The target is a bacterial ABC transporter domain-containing protein.

Target sequence: MANSLVKRYKGAAGPALDNFNLQVHAGEFFGLLGANGAGKTTAISIFSGLFPPDSGTVSVLGIDFHQQPNKIKQMAGLVPQDIALYDNLTGRENLLFFGRLYGLTGKKLQDRIEWCLDFSRLTDQAADFVSTYSGGMKRRLNLAAGLLHIPHILFLDEPTVGIDAQSRHLIHGQLTELNKNGTTIIYTTHYMEEAQELCSRIGIIDDGRIIEQGTPAGLLQQSGRRNLEDLFLHLTGRQLRDCQI

Starting nanobody, numbered sequentially along the chain: AVQLQASGGGFVQPGGSLRLSCAASGFTDDLYPMGWFRQAPGKEREFVSAINLLIDSTYYADSVKGRFTISRDNSKNTVYLQMNSLRAEDTATYYCARLEGPLPFGLSPDEFVDVWGQGTQVTVSS

Backbone model:
Amino acid sequence: MANSLVKRYKGAAGPALDNFNLQVHAGEFFGLLGANGAGKTTAISIFSGLFPPDSGTVSVLGIDFHQQPNKIKQMAGLVPQDIALYDNLTGRENLLFFGRLYGLTGKKLQDRIEWCLDFSRLTDQAADFVSTYSGGMKRRLNLAAGLLHIPHILFLDEPTVGIDAQSRHLIHGQLTELNKNGTTIIYTTHYMEEAQELCSRIGIIDDGRIIEQGTPAGLLQQSGRRNLEDLFLHLTGRQLRDCQI
Amino acid sequence: AVQLQASGGGFVQPGGSLRLSCAASGFTDDLYPMGWFRQAPGKEREFVSAINLLIDSTYYADSVKGRFTISRDNSKNTVYLQMNSLRAEDTATYYCARLEGPLPFGLSPDEFVDVWGQGTQVTVSS
């Protein structure tokens, strides 16, 4: 839950979040939709505990951000848009490194690494340097690394941008299965069709504010729009898919 | 420290019923799923059932679906396993457990259990 969030970066012309309000229920597959620059990454960074808002309150899993930010970090997984893998390490060595950062050791760490390799379908390439991985392979490993500590809530910042259709399909299926098994997911994207297929509820963000939220079907019914892209254009006057048209 | 205390085991004839209880002490929140595992002599410990207290969702191993029901009593911080239509194959030591997070498929029980309770014996025999 986020109430009246404001975040302004030093030197920026305006706030990245400006009176941002959002509530996501446990067990939801929630989509945060908006154009690049609308505040999606800032919101995810605050929710995952990377840095505080300038004002307002955040509660994740009933944990107040200001009281226990490190507990939020331990219970949340973050899959950033910019891949944080080490190109000069193997896939296995990357998972080993991140597993140790989460405090995993011994047999538990080894079993988690093997699970993550299987999850990402990279077992056969585990001994290869990540520098040799395709963009889709890097995205899959990046997602798997965020799961080493078995998070209760998973924040994904545009996890399928710039990858092949086969890898995108795999990631979508794996996220759906995680959510079915009880993981709460907050998923940012500017691809409206993707959100319409995957998400149980969505929030539309524009200029650092949530301007509309609900189920995809409910929003389309209430607005009379054909799809979420059309609705977004109607609400904001912006084209989300400038790179497509 | 969180401590888990399982009870309710015993002898029962095939087709009979038992209800296991798991009382938690030192417990502070319902962020962690709770579950039941079992181990028959000479076999590996296996998953039986879990409840995610945060979203009140329940999960069952295929071998017990339709026969076992997991539930909780929020006022007593207690998780129950109602076992109906018991079979000889259900004979095992049953363990209550707190899980580290949502139940990820493909992991072994040891990998995602945070706290184990002591076992209670269930014996199904004519």

All structures and outcomes described here come from computed predictions, not from measurements of binding.

## Round 1: Glu111 to Lys

The first replacement is Glu111 to Lys in the binder's CDR3. The glutamate lies against the target's Asp111, which is also negative, and has a backbone hydrogen bond with target Arg112.

Predicted affinity is much higher than for the starting design, and Lys111 is carried forward. The lysine forms a salt bridge with Asp111. Turning repulsion into attraction probably outweighs both the loss of the Arg112 bond and the new proximity to the target's positive Lys107.

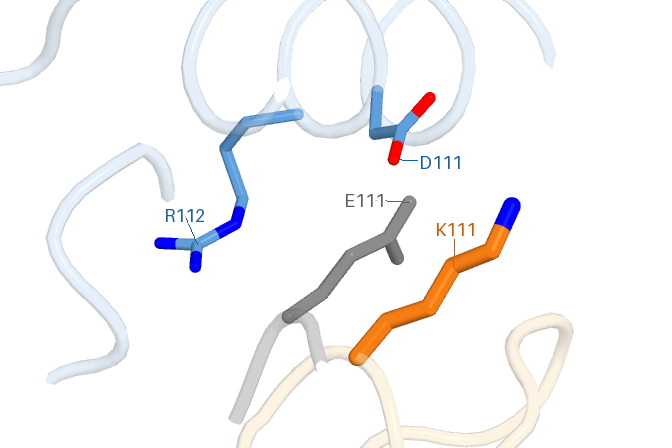
Glu111 to Lys, with the old side chain in gray, the new one in orange, and target Asp111 and Arg112 in blue. Only one of the repeated predictions is pictured each time, with dashes for its possible hydrogen bonds; only those that persist from model to model count as bonds in the text.

## Round 2: Phe105 to Pro

In CDR3, Phe105 touches target Glu177 and makes a backbone hydrogen bond with target Trp115. It is replaced with proline.

The variant comes out ahead in the prediction and becomes the best design so far. Pro105 keeps both contacts and adds target Leu178. Elsewhere, binder Leu31 reaches target Ile63, and binder Leu103 gains a backbone hydrogen bond with target Asn181. Proline's ring may hold the loop in a shape that suits these helices.

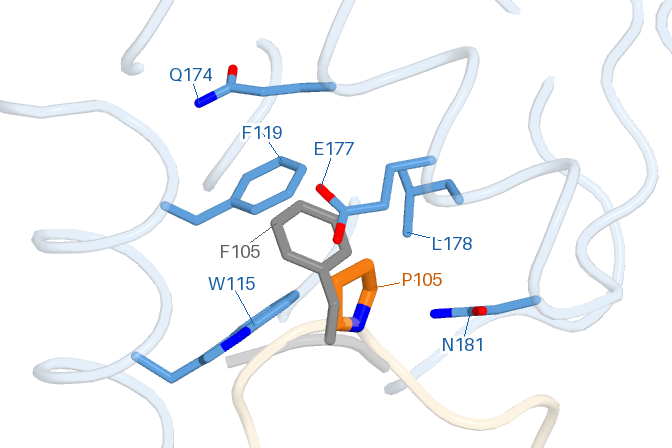
Phe105 to Pro, near target Trp115, Glu177, Leu178 and Asn181.

## Round 3: Gly101 to Arg

Gly101 to Arg puts a long, positive side chain at a CDR3 position that only grazes target Ile150 and His152.

The calculation strongly disfavors the replacement, and glycine stays. The variant cannot be placed reliably on the target, so its contacts are unknown. There may be too little room for arginine, or the loop may need glycine's backbone freedom.

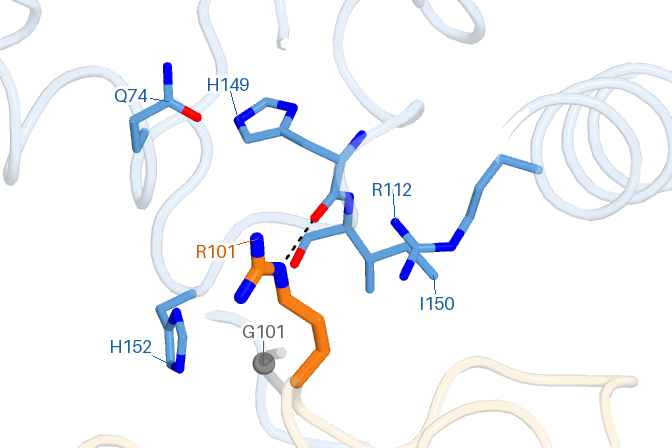
Gly101 to Arg, with target Arg112, His149, Ile150 and His152.

## Round 4: Asp29 to Glu

Asp29 in CDR1 forms a salt bridge with target Lys71. Replacing it with glutamate keeps the charge and lengthens the side chain.

Predicted affinity is about the same as for the best design so far, which retains Asp29. Glutamate also pairs with Lys71, suggesting that either length fits. The salt bridge from binder Lys111 to target Asp111 disappears in this model, without an evident cost.

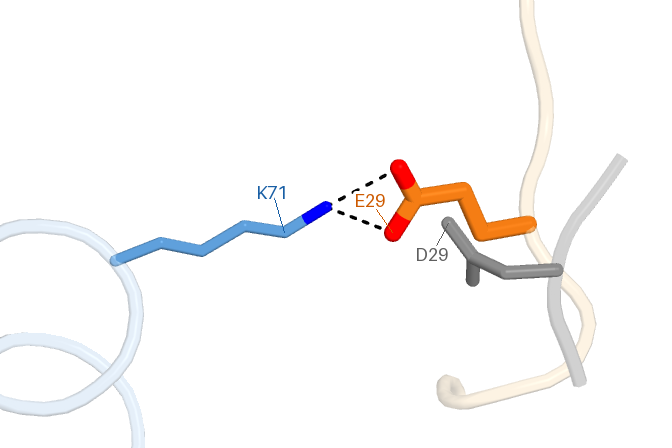
Asp29 to Glu, beside target Lys71.

## Round 5: Glu100 to His

Glu100 to His changes a CDR3 residue that forms salt bridges with target Lys108 and Arg112.

This is predicted to impair binding severely, and Glu100 is kept. Histidine makes a hydrogen bond to the backbone of target His149, but both salt bridges are gone, as is the bond between binder Leu103 and target Asn181. A mostly neutral ring probably cannot stand in for an acid facing this positive patch.

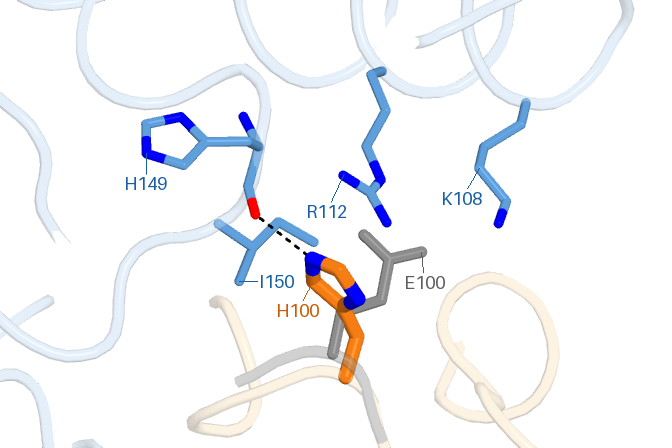
Glu100 to His, with target Lys108, Arg112, His149 and Ile150.

## Round 6: Pro105 to Ala

Alanine replaces Pro105, which rests against target Glu177 and Leu178 and shares a backbone hydrogen bond with Trp115.

The variant comes out behind in the prediction, so proline remains. Ala105 keeps the Trp115 and Glu177 contacts but not Leu178. Binder Pro102 also loses target Thr183, and binder Leu103 loses its bond to Asn181. These losses along the loop fit the idea that proline helps position its neighbors.

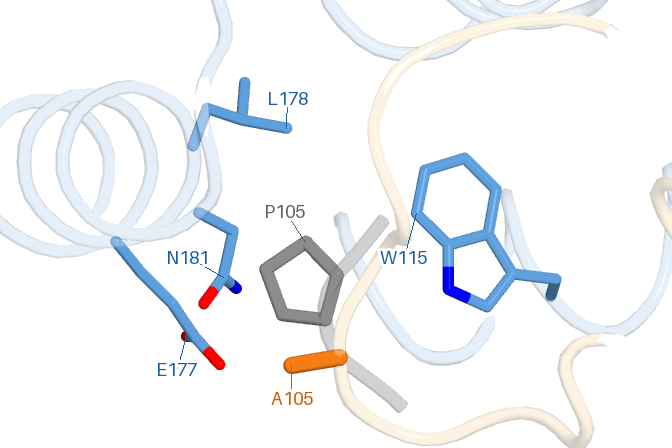
Pro105 to Ala, with target Trp115, Glu177, Leu178 and Asn181.

## Round 7: Asp29 to Tyr

Asp29 to Tyr exchanges the acidic CDR1 partner of target Lys71 for a neutral aromatic residue.

The calculation shows no clear preference, and the replacement is not adopted. Tyrosine finds no lasting contact with the target, and binder Leu54 no longer touches target Ala26. The Lys71 salt bridge therefore seems to contribute little, perhaps because water competes for both charges.

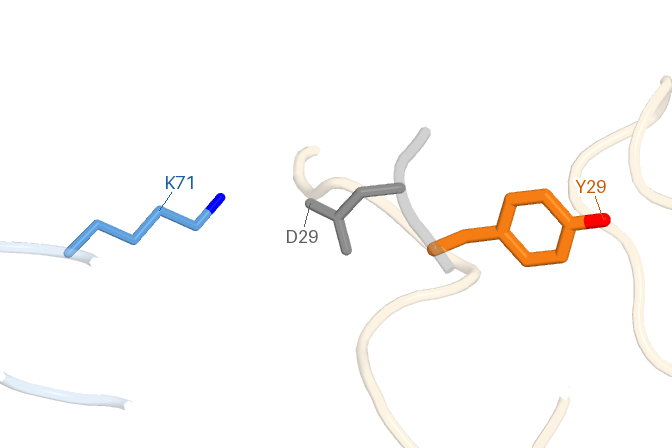
Asp29 to Tyr, beside target Lys71.

## Round 8: Val113 to Asp

Val113 in CDR3 has a backbone hydrogen bond with target Lys108. Replacing it with aspartate introduces a negative charge.

Predicted affinity is far lower, and valine is retained. No dependable bound arrangement emerges, so contacts cannot explain the result. One possibility is that the branched, nonpolar valine supports the conformation of CDR3.

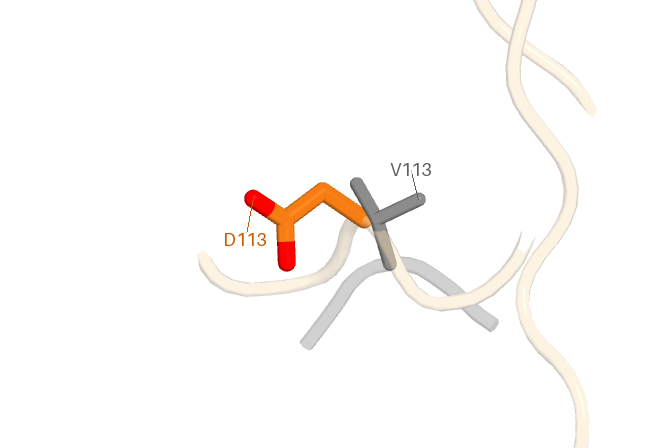
Val113 to Asp, with the variant laid onto the earlier design's pose and no target residue close enough to draw.

## Round 9: Ile55 to Leu

Ile55 to Leu shifts the branch point of a CDR2 side chain that sits against target Ala26.

The variant is roughly level with the best design so far in the prediction, and Ile55 stays. Leucine touches target Gly27 and Gly182 as well as Ala26. The added contacts bring no clear benefit, which suggests that either nonpolar shape serves here.

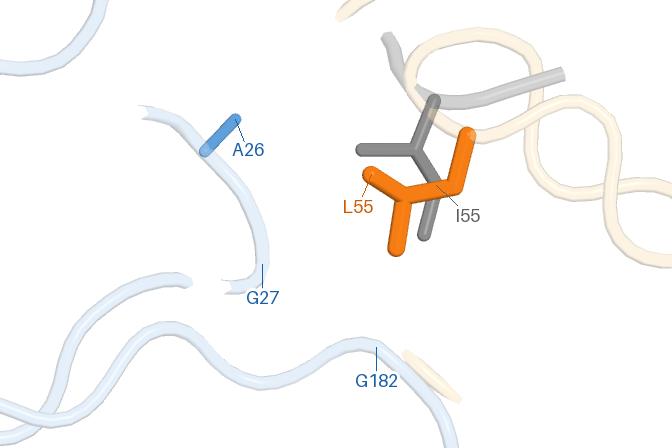
Ile55 to Leu, with target Ala26, Gly27 and Gly182.

## Round 10: Pro104 to Leu

In CDR3, Pro104 contacts target Trp115 and Ile150. It is replaced with leucine.

The calculation favors this variant, which becomes the best design so far. Leu104 meets the same target residues, and its larger side chain may cover their hydrophobic surfaces more fully. The surroundings also adjust: binder Tyr59 and Leu103 now lie against target Asn181, while Leu103 loses its hydrogen bond there and Pro105 loses target Leu178. Those lost contacts thus appear dispensable.

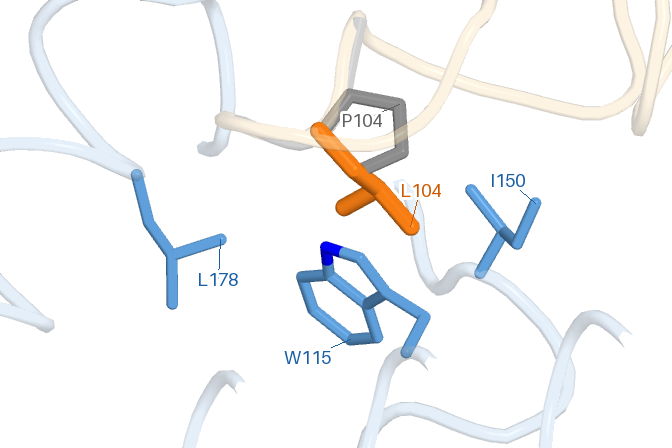
Pro104 to Leu, with target Trp115, Ile150 and Leu178.

## Round 11: Leu31 to Val

Leu31 to Val shortens a CDR1 residue that touches target Met75 and has a backbone hydrogen bond with target His152.

Predicted binding is essentially unchanged, and Leu31 is kept. Valine preserves both interactions and adds packing against target Leu61 and His152. A smaller hydrophobic side chain seems adequate for this patch.

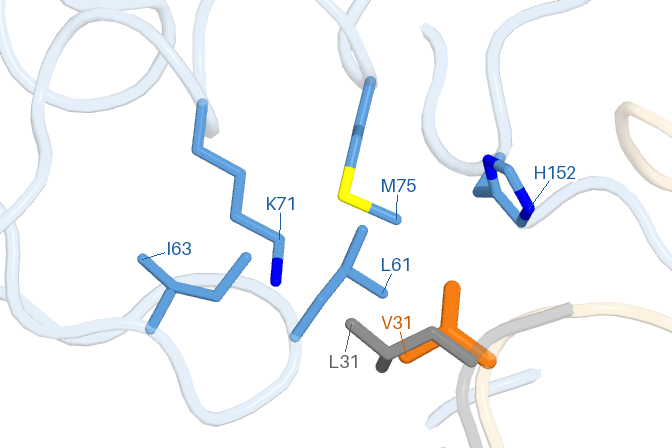
Leu31 to Val, with target Leu61, Ile63, Met75 and His152.

## Round 12: Val113 to Asp

Val113 to Asp is now made in the design carrying Leu104, where the valine only brushes target Lys108.

The variant falls far behind in the prediction and is set aside. Once more, its position on the target is uncertain. So large a penalty at a residue with so little target contact suggests a structural role within the binder.

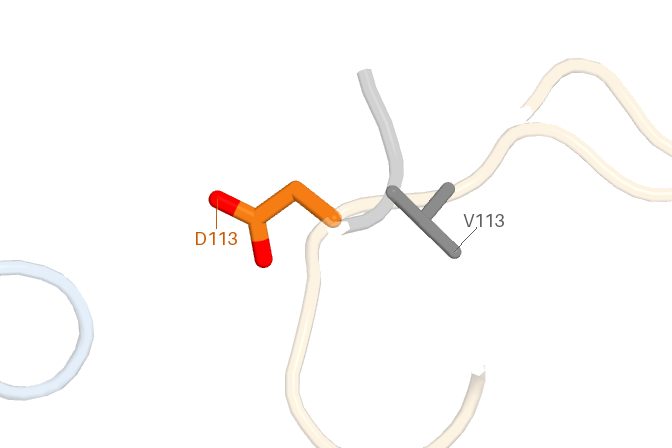
Val113 to Asp, with no target residue near enough to be shown.

## Round 13: Leu31 to Asp

Aspartate replaces Leu31, bringing a charge to the CDR1 position that contacts target Met75 and shares a backbone hydrogen bond with His152.

The replacement is predicted to impair binding, so leucine remains. Both contacts persist and do not themselves explain the decline. Since valine is tolerated, a likely cause is the cost of drawing a charged group out of water next to nonpolar Met75.

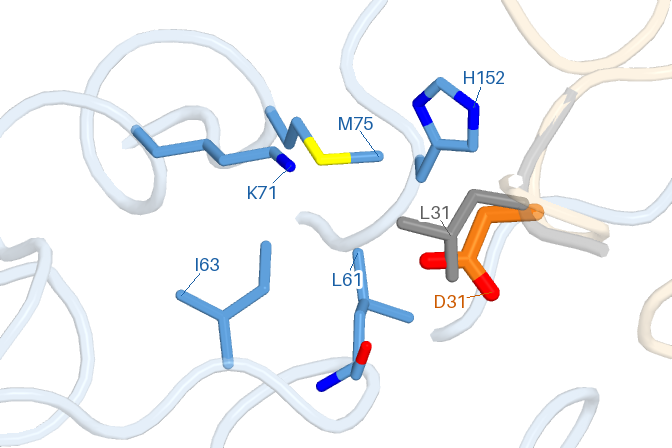
Leu31 to Asp, with target Leu61, Ile63, Met75 and His152.

## Round 14: Asp29 to Glu

Asp29 to Glu is repeated with Leu104 present. The aspartate still pairs with target Lys71.

Predicted affinity is again about the same, and Asp29 stays. Glutamate maintains the salt bridge, while binder Leu103 loses contact with target Asn181. The result agrees with the earlier signs that position 29 is permissive.

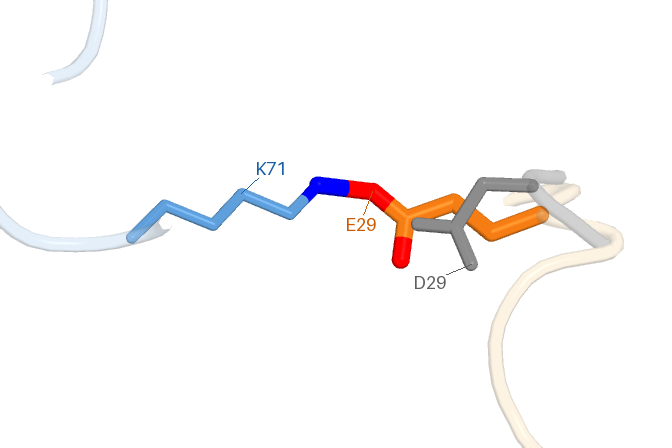
Asp29 to Glu, shown with target Lys71.

## The best design and what the target favors

The best design overall combines Glu111 to Lys, Phe105 to Pro and Pro104 to Leu, all in CDR3. Its predicted affinity is much higher than that of the starting nanobody, and its interface is modelled with confidence.

Final sequence: AVQLQASGGGFVQPGGSLRLSCAASGFTDDLYPMGWFRQAPGKEREFVSAINLLIDSTYYADSVKGRFTISRDNSKNTVYLQMNSLRAEDTATYYCARLEGPLLPGLSPDKFVDVWGQGTQVTVSS

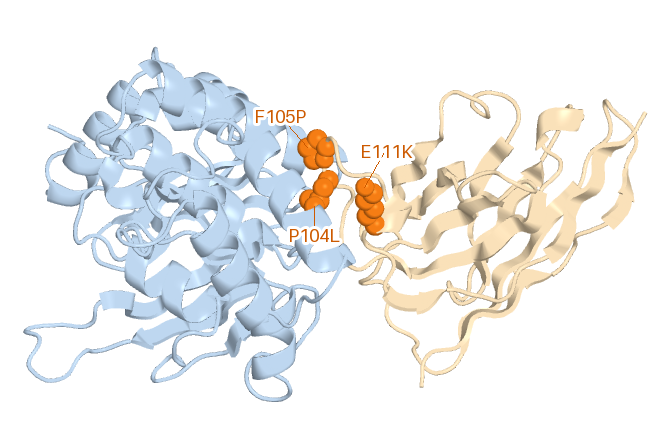
The whole final complex, with the target in pale blue, the binder in pale orange and the side chains that differ from the start as orange spheres.

The predictions favor a binder whose CDR3 matches the local charges: an acid at position 100 facing target Lys108 and Arg112, and a lysine at 111 facing target Asp111. They also favor leucine at 104 against target Trp115 and Ile150, followed by proline at 105 in preference to phenylalanine or alanine. In CDR1, position 31 suits a nonpolar residue such as leucine or valine beside target Met75. Position 29 tolerates aspartate, glutamate or tyrosine, and position 55 in CDR2 accepts isoleucine or leucine.

The calculations disfavor an acid at binder positions 31, 111 or 113, histidine at 100 and arginine at 101. They support keeping Gly101 and Val113, even though both make little direct contact with the target.